Student: The target is a GCN5 family acetyltransferase from Paenibacillus, or perhaps one domain of it: MTNLIVHEVADLNAADLTEILRESTEEGHRHINRLLREYITGTNRFDQESEALFACRMDHRLIGICGLNRDPYAEANIGRVRRLYVLKEFRGHGVGRRLVEAVIHMASSHYSKLVLKTDNPQASEFYKRLGFREISNNGLVTHELQF
The starting binder is a nanobody, numbered straight along its chain: QVQLQESGGGLVQAGGSLTLSCAVSGLTSSVKATGWFRQAPGKEREFVAAIRWFTGAAYYTDSVKGRFTISRDNAKNTVFLQMNSLKPEDTAVYYCAAARTGSRSRFANPDGYDYWGQGTQVTVSS

The predicted pose of the binder on its target:
């Protein structure tokens, strides 16, 4: 993959998400539908201080997405990784790594800690390779990265 | 303590192009975003475009999308507004502004900006 571009999404176009939404839904995931619904209704547009939504594109095709929110369950100095998805065709090619690295880079400048929750063992190993530590699951957090 | 200096304004025919520059100096570590506003005679100052410094993400008012491009030279703390396909209704004084917040929800509101330049005239003749 020679021309992958990771950038902050300024204005999420629902048409760009069609492929990701369809594929994630077929895999039984609901978090991309939640992303789109919350974005359209205005309840989470990733537009507050120290928040962002990142996209990975190959040419014009949106092939992966990942966001950074302030953790709604904690004090203001904790960030949360949100809504990571990479099209199946592009997994294992560094797309997820580059998306989460953009989130980490931004989070390191704005938060003391970055957290996430996943029950997926493959995702857990992926995050650990990026420097996250698995912690005792309290229902809200399974992994953290201290800055 | 942040100073903004616009340049690049002038007279241009409809359909033409101009590039505006905004040099940002002083306590630049406090700047999280830069925006361009414009004010035509007898009208209120209106949002044109903004760029978030940390990510480089660009935001535009609808009437300039596809015609204007905002960008930033990270090394020089200079923000540019490339204006293509100019129309007579683009005639205005263009102001550069800097914000201490990176919150996108405040980019279109002049009250979200802490520092302002003096303005540069852009005149588009028919």
Where does it sit?

Tutor: On a patch built from target strand residues such as E8 and A52, loop residues A10, D47, E49 and E51, and a helix carrying H105, M106, S109 and H110. The patch is rich in acidic side chains. In the binder's CDR2, R52 forms a salt bridge with E8, F54 lies against the helix, and T55 and Y59 hydrogen-bond to E8. In CDR3, residues 101 to 104 bond to the D47–E49 loop, and R104 reaches A10. Nothing here was measured in a laboratory: the structures and the binding outcomes are all computed predictions.

Student: Take F54W, A58D and Y59F together. How does that design compare with the parent, the best design so far?

Tutor: It is less likely to bind, by the model, so the parent stays. F54 covered the helix, Y59 bonded to E8 and rested on A10, and A58 only grazed A10. The model finds no reliable placement for the variant, so its new contacts can't be read. One possible reason is that A58D adds negative charge near acidic E8.

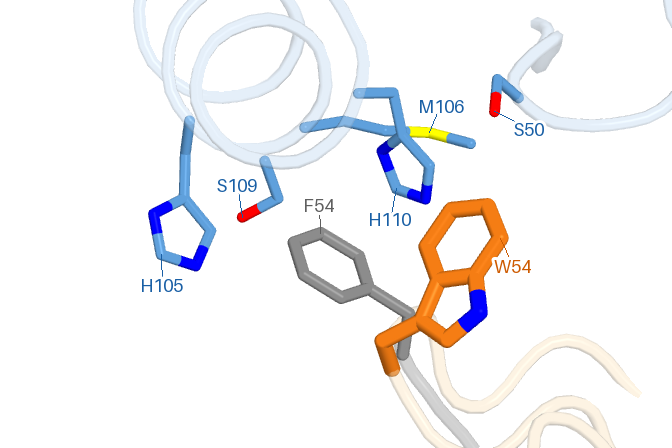
F54W laid onto the parent's pose, old side chain gray and new one orange, with target residues S50, H105, M106, S109 and H110 in blue. In every panel, a dashed line is a polar contact in that particular model; a bond that most other predictions lack is treated as absent in the text.

Student: What about T55Y, Y59K and G102H?

Tutor: This set is expected to hurt, and the parent is kept. T55 and Y59 both bond to E8, while G102 uses its backbone to bond to E49. None of the replacements gets a dependable position. Tyrosine is far larger than the threonine it replaces against E8, which may be part of the trouble.

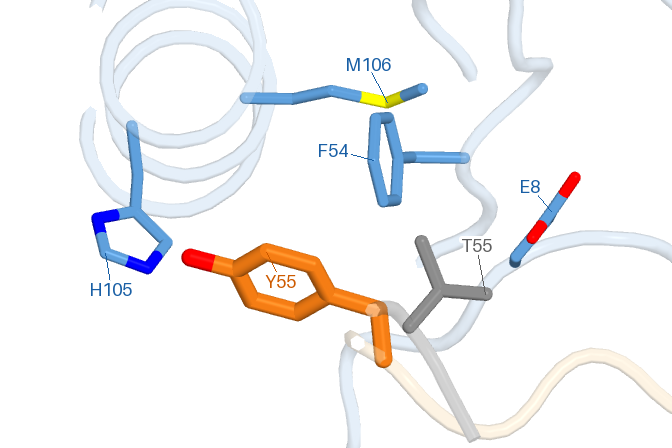
T55Y laid onto the parent's pose, near target residues E8, H105 and M106.

Student: And R52K with S103A?

Tutor: The modelled interaction gets weaker, and the parent is unchanged. R52 pairs with E8 and also bonds to the backbone of E51; S103 bonds to the backbone of D47 through its side chain and to E49 through its own backbone. The variant's pose is too uncertain to show what survives. Lysine keeps the positive charge but has fewer hydrogen-bonding groups than arginine, so it probably can't do both of R52's jobs as well.

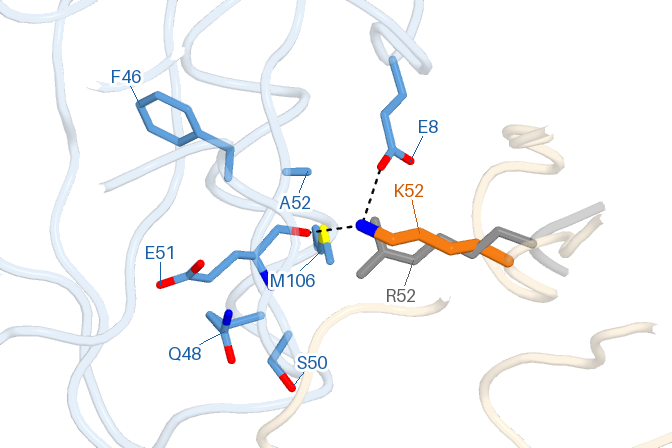
R52K, near target residues E8, E51 and M106.

Student: Suppose the substitutions are F54P, Y59S and T101S.

Tutor: They are predicted to impair binding, so the parent carries on. F54 lay on the helix, Y59 held E8 and A10, and T101 bonded to E49. The model doesn't settle on a pose here either. Serine at 59 is much smaller than tyrosine and likely gives up the packing on A10.

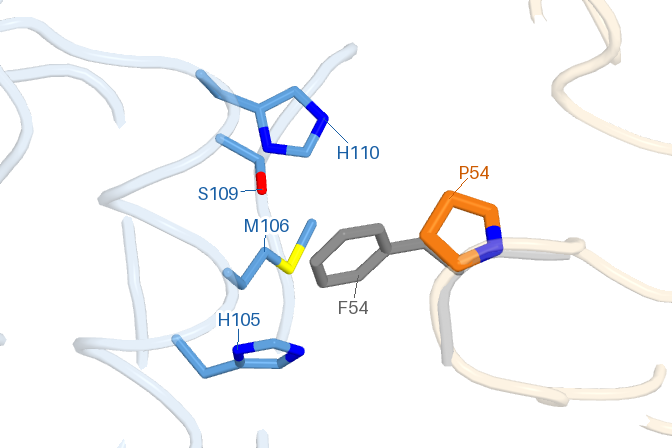
F54P laid onto the parent's pose, near target residues H105, M106, S109 and H110.

Student: How does R52K, F54P and G102E fare?

Tutor: Worse than the parent, according to the prediction, and it is dropped. The three sites had served E8 and E51, the helix, and E49 respectively, and no trustworthy new contacts replace them. G102E sets an acidic side chain beside acidic E49, where repulsion is a reasonable suspicion.

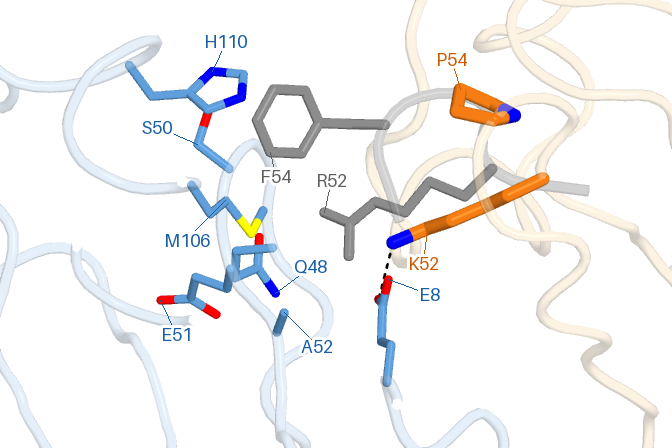
R52K and F54P, near target residues E8, E51, M106 and H110.

Student: Now R52K, F54L and S103H.

Tutor: That design is also less likely to bind than the parent, which remains in place. Its predicted position is unreliable, so the fate of R52's salt bridge, F54's helix packing and S103's two bonds is unknown. Histidine is much bulkier than serine and may disturb the bonds to D47 and E49.

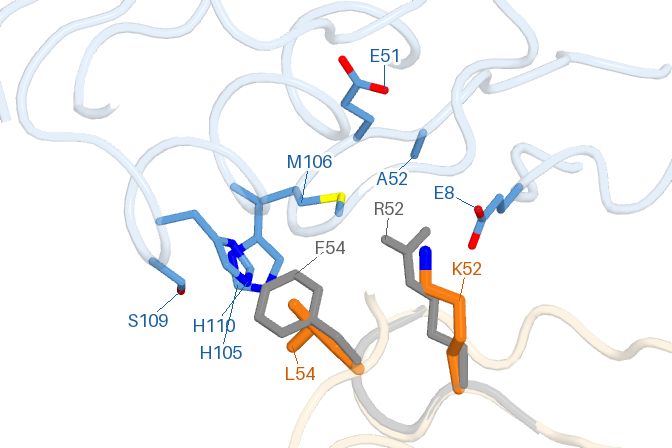
R52K and F54L laid onto the parent's pose, near target residues E8, E51, H105, M106 and H110.

Student: Does R52Y, T101Y and S103R do any better?

Tutor: No, binding is predicted to suffer, and the parent stands. R52 had paired with E8, T101 had bonded to E49, and S103 had bonded to D47 and E49. Again the variant has no clear pose. Tyrosine has no positive charge to offer E8, so the salt bridge can't form.

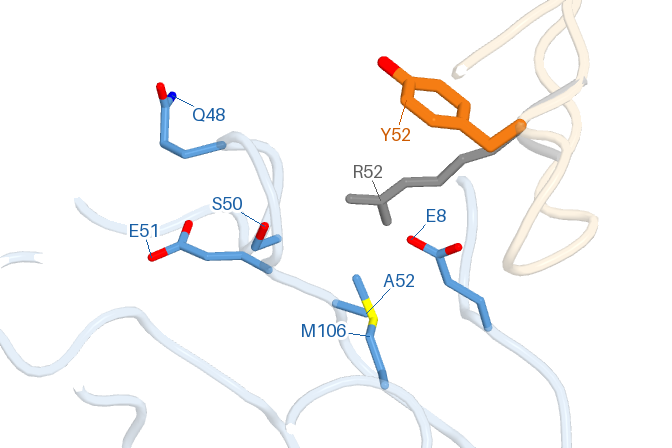
R52Y laid onto the parent's pose, near target residues E8, E51 and M106.

Student: Next come F54Q, R100E and S105R.

Tutor: This design is much more likely to bind, by the model, and becomes the parent. Q54 now hydrogen-bonds to H105 and still packs on M106, perhaps because its polar end suits the histidine. E100 only brushes E49, while R105 bonds to E49 backbone to backbone. The whole pose shifts too: R52 gains M106, Y59 gains D47, and R104 swaps the backbone of A10 for that of H110, while T101 loses its bond to E49. With three substitutions and a new pose, no single one can take the credit.

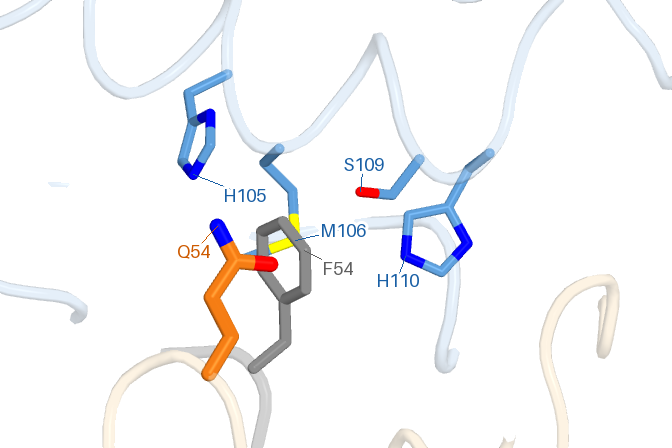
F54Q, near target residues H105, M106, S109 and H110.

Student: On that parent, try T101I, S103F and R104K.

Tutor: The modelled interaction gets much weaker, so the parent is kept. In it, R104 packs on S50 and its side chain bonds to the backbones of A76 and H110; K104 merely skims Q48 and E49. Lysine's fewer hydrogen-bonding groups could explain that. F103 moves onto A76, N77 and Y111, and the backbone bond from 103 to E49 is gone. I101 makes only slight contact with E49.

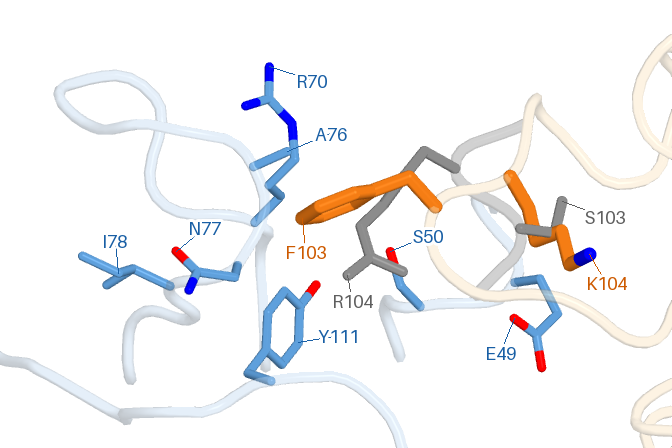
S103F and R104K, near target residues E49, S50, A76, N77 and Y111.

Student: T28I and W53E?

Tutor: Together they are expected to hurt badly, and the parent is retained. Neither position has a lasting target contact before or after, so the contacts don't directly explain the result. The pose does shift: Y59 loses E8 and D47, and R52 loses M106. New bonds from Q54 to S109 and H110, and from R104 to the backbone of A10, don't rescue the prediction.

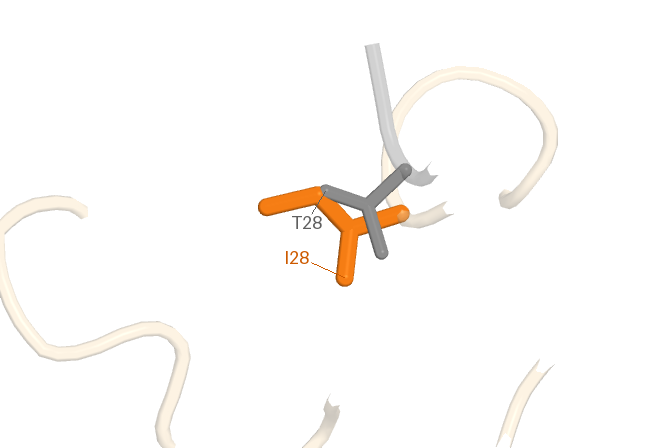
T28I, with no target residue close enough to be drawn.

Student: What if Q54Y is paired with F107P?

Tutor: Binding is predicted to be strongly impaired, and the parent remains. Q54 had bonded to H105, and F107 had packed on E49 while its backbone bonded to that of D47. No firm pose emerges for the variant. Proline has less capacity for backbone hydrogen bonding than other residues, which may cost the link to D47.

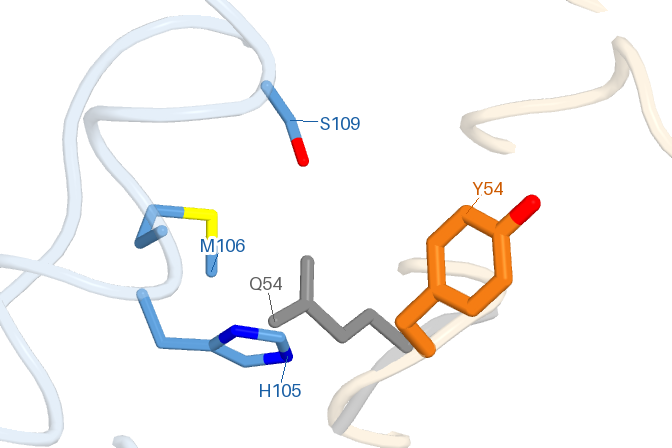
Q54Y laid onto the parent's pose, near target residues H105, M106 and S109.

Student: Consider Y59I, E100L and R104Q.

Tutor: By the model, this one is far less likely to bind, so it isn't carried forward. Y59 had touched E8, A10 and D47, and R104 had held S50 and the backbones of A76 and H110, whereas E100 did little. Where the new side chains go is unclear. Glutamine is shorter than arginine and uncharged, so it may not replace R104's contacts.

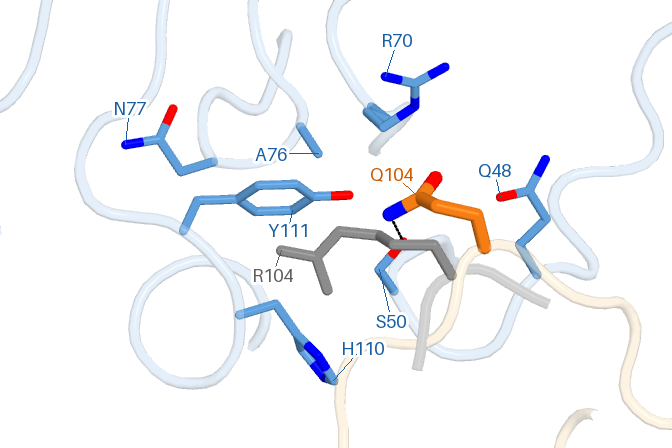
R104Q, near target residues S50, A76, H110 and Y111.

Student: And R52G, T55I and R104H?

Tutor: A large predicted loss, and the parent is unchanged. G52 barely meets E49, and having no side chain to speak of, it can't pair with E8. H104 takes over some of that ground, bonding to E8 and the backbone of E51, while I55 moves to E49, R70 and Y111. The binder now sits differently, so the three effects can't be separated.

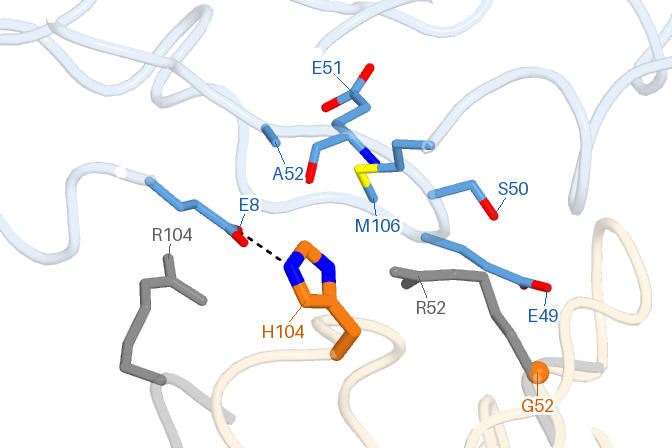
R52G and R104H, with the old binder laid onto the new pose, near target residues E8, E49, E51 and M106.

Student: How about T55D, Y59F and R104G?

Tutor: This too is expected to hurt a great deal, and the parent stays. T55 and Y59 had bonded to E8, and R104 to the backbones of A76 and H110. The variant's placement can't be trusted. T55D would face acidic E8 with another negative charge, a plausible source of repulsion.

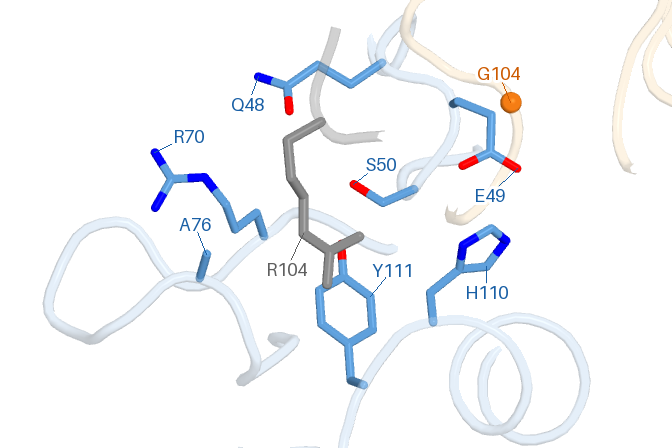
R104G laid onto the parent's pose, near target residues S50, A76, H110 and Y111.

Student: Then T28I, K32S and G112A.

Tutor: These are predicted to improve binding, and the design becomes the parent. K32 hardly met E49, but S32 hydrogen-bonds to it and packs there, perhaps because a small polar side chain fits that spot. Positions 28 and 112 have no lasting contact before or after, so their share is unknown. T28I was also in the failed pairing with W53E, so it isn't damaging in every setting.

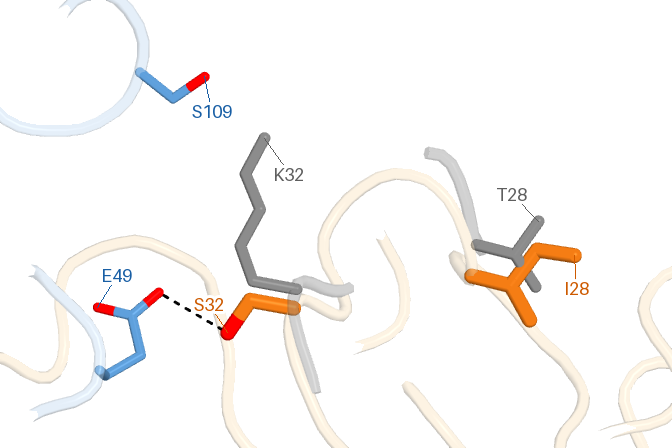
T28I and K32S, near target residues E49 and S109.

Student: Y59W with A99I?

Tutor: The modelled interaction gets stronger, and this is the new parent. W59 gives up the side-chain bond to E8 and the packing on D47, but packs on E8 and A10 and bonds to A10's backbone. Its larger aromatic surface may make up for the loss. I99 now packs on E49, T101 on H110, and S103 gains a backbone-to-backbone bond with S50, while R104 loses the backbone of H110. The two substitutions were not tested apart.

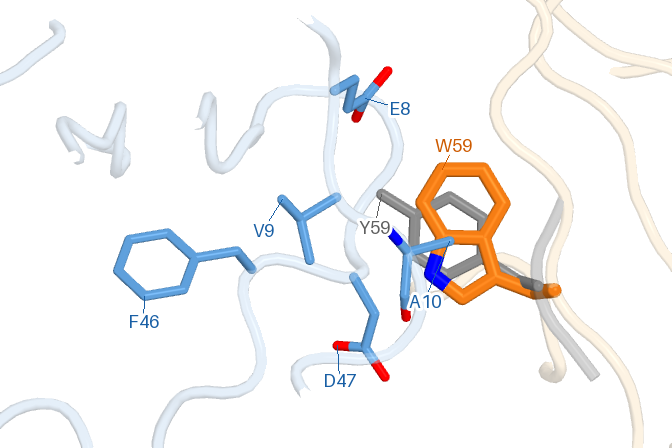
Y59W, near target residues E8, A10 and D47.

Student: And T55V with R106G?

Tutor: Much less likely to bind, by the model, so the parent holds. V55 packs on E8 and M106 but loses the hydrogen bond to E8. R106 had a salt bridge with D47 and a bond to the backbone of G42; glycine has no charge to keep that bridge. Q54 also loses M106, and F107 loses Q48.

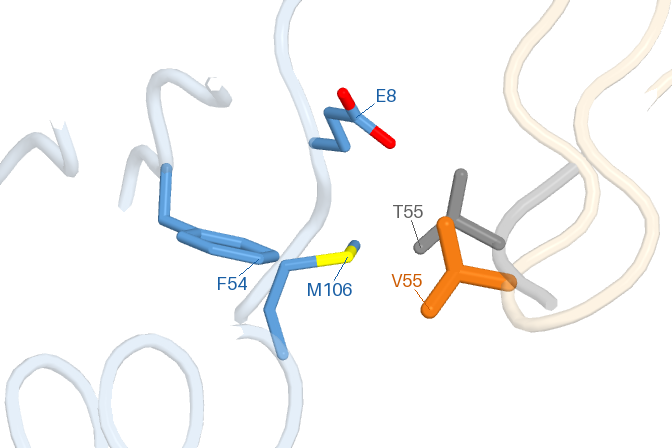
T55V, near target residues E8 and M106.

Student: So which design finishes on top?

Tutor: The one carrying T28I, K32S, F54Q, Y59W, A99I, R100E, S105R and G112A. It is predicted to be far more likely to bind than the starting nanobody, though whether it really binds is unknown.
Final binder: QVQLQESGGGLVQAGGSLTLSCAVSGLISSVSATGWFRQAPGKEREFVAAIRWQTGAAWYTDSVKGRFTISRDNAKNTVFLQMNSLKPEDTAVYYCAAIETGSRRRFANPDAYDYWGQGTQVTVSS

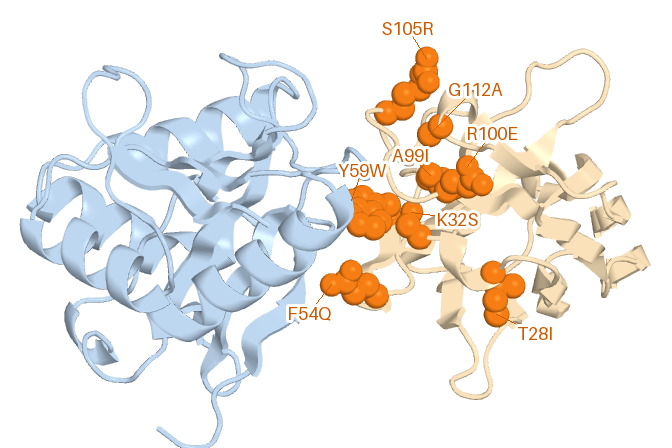
The whole final complex, target pale blue and binder pale orange, with the side chains that differ from the start as orange spheres.

Student: What does this target want from a binder?

Tutor: The predictions favor positive charge facing its acidic residues. Keep arginine at 52 for E8 and E51: lysine, tyrosine and glycine all came in losing sets. Keep arginine at 106 for D47 and G42, since the one set that removed it lost heavily. Arginine at 104 also looks worth keeping, as every set replacing it did much worse, though it makes fewer contacts in the final design.

At 55, a small side chain that can hydrogen-bond to E8 is favored; larger, acidic and purely greasy replacements all sat in losing sets. At 54, glutamine suits H105 and M106 in the best designs. At 59, a broad aromatic that reaches A10 seems best, with tryptophan in the winning set, although phenylalanine appeared only in losing ones.

Around E49, the model favors serine at 32, isoleucine at 99, and the original threonine, glycine and serine at 101 to 103. Avoid adding acid beside E8 or E49 without good reason, bulk at 102 or 103, and proline at 107. Most of these substitutions were tried in groups, so treat each lesson as a lead to test singly.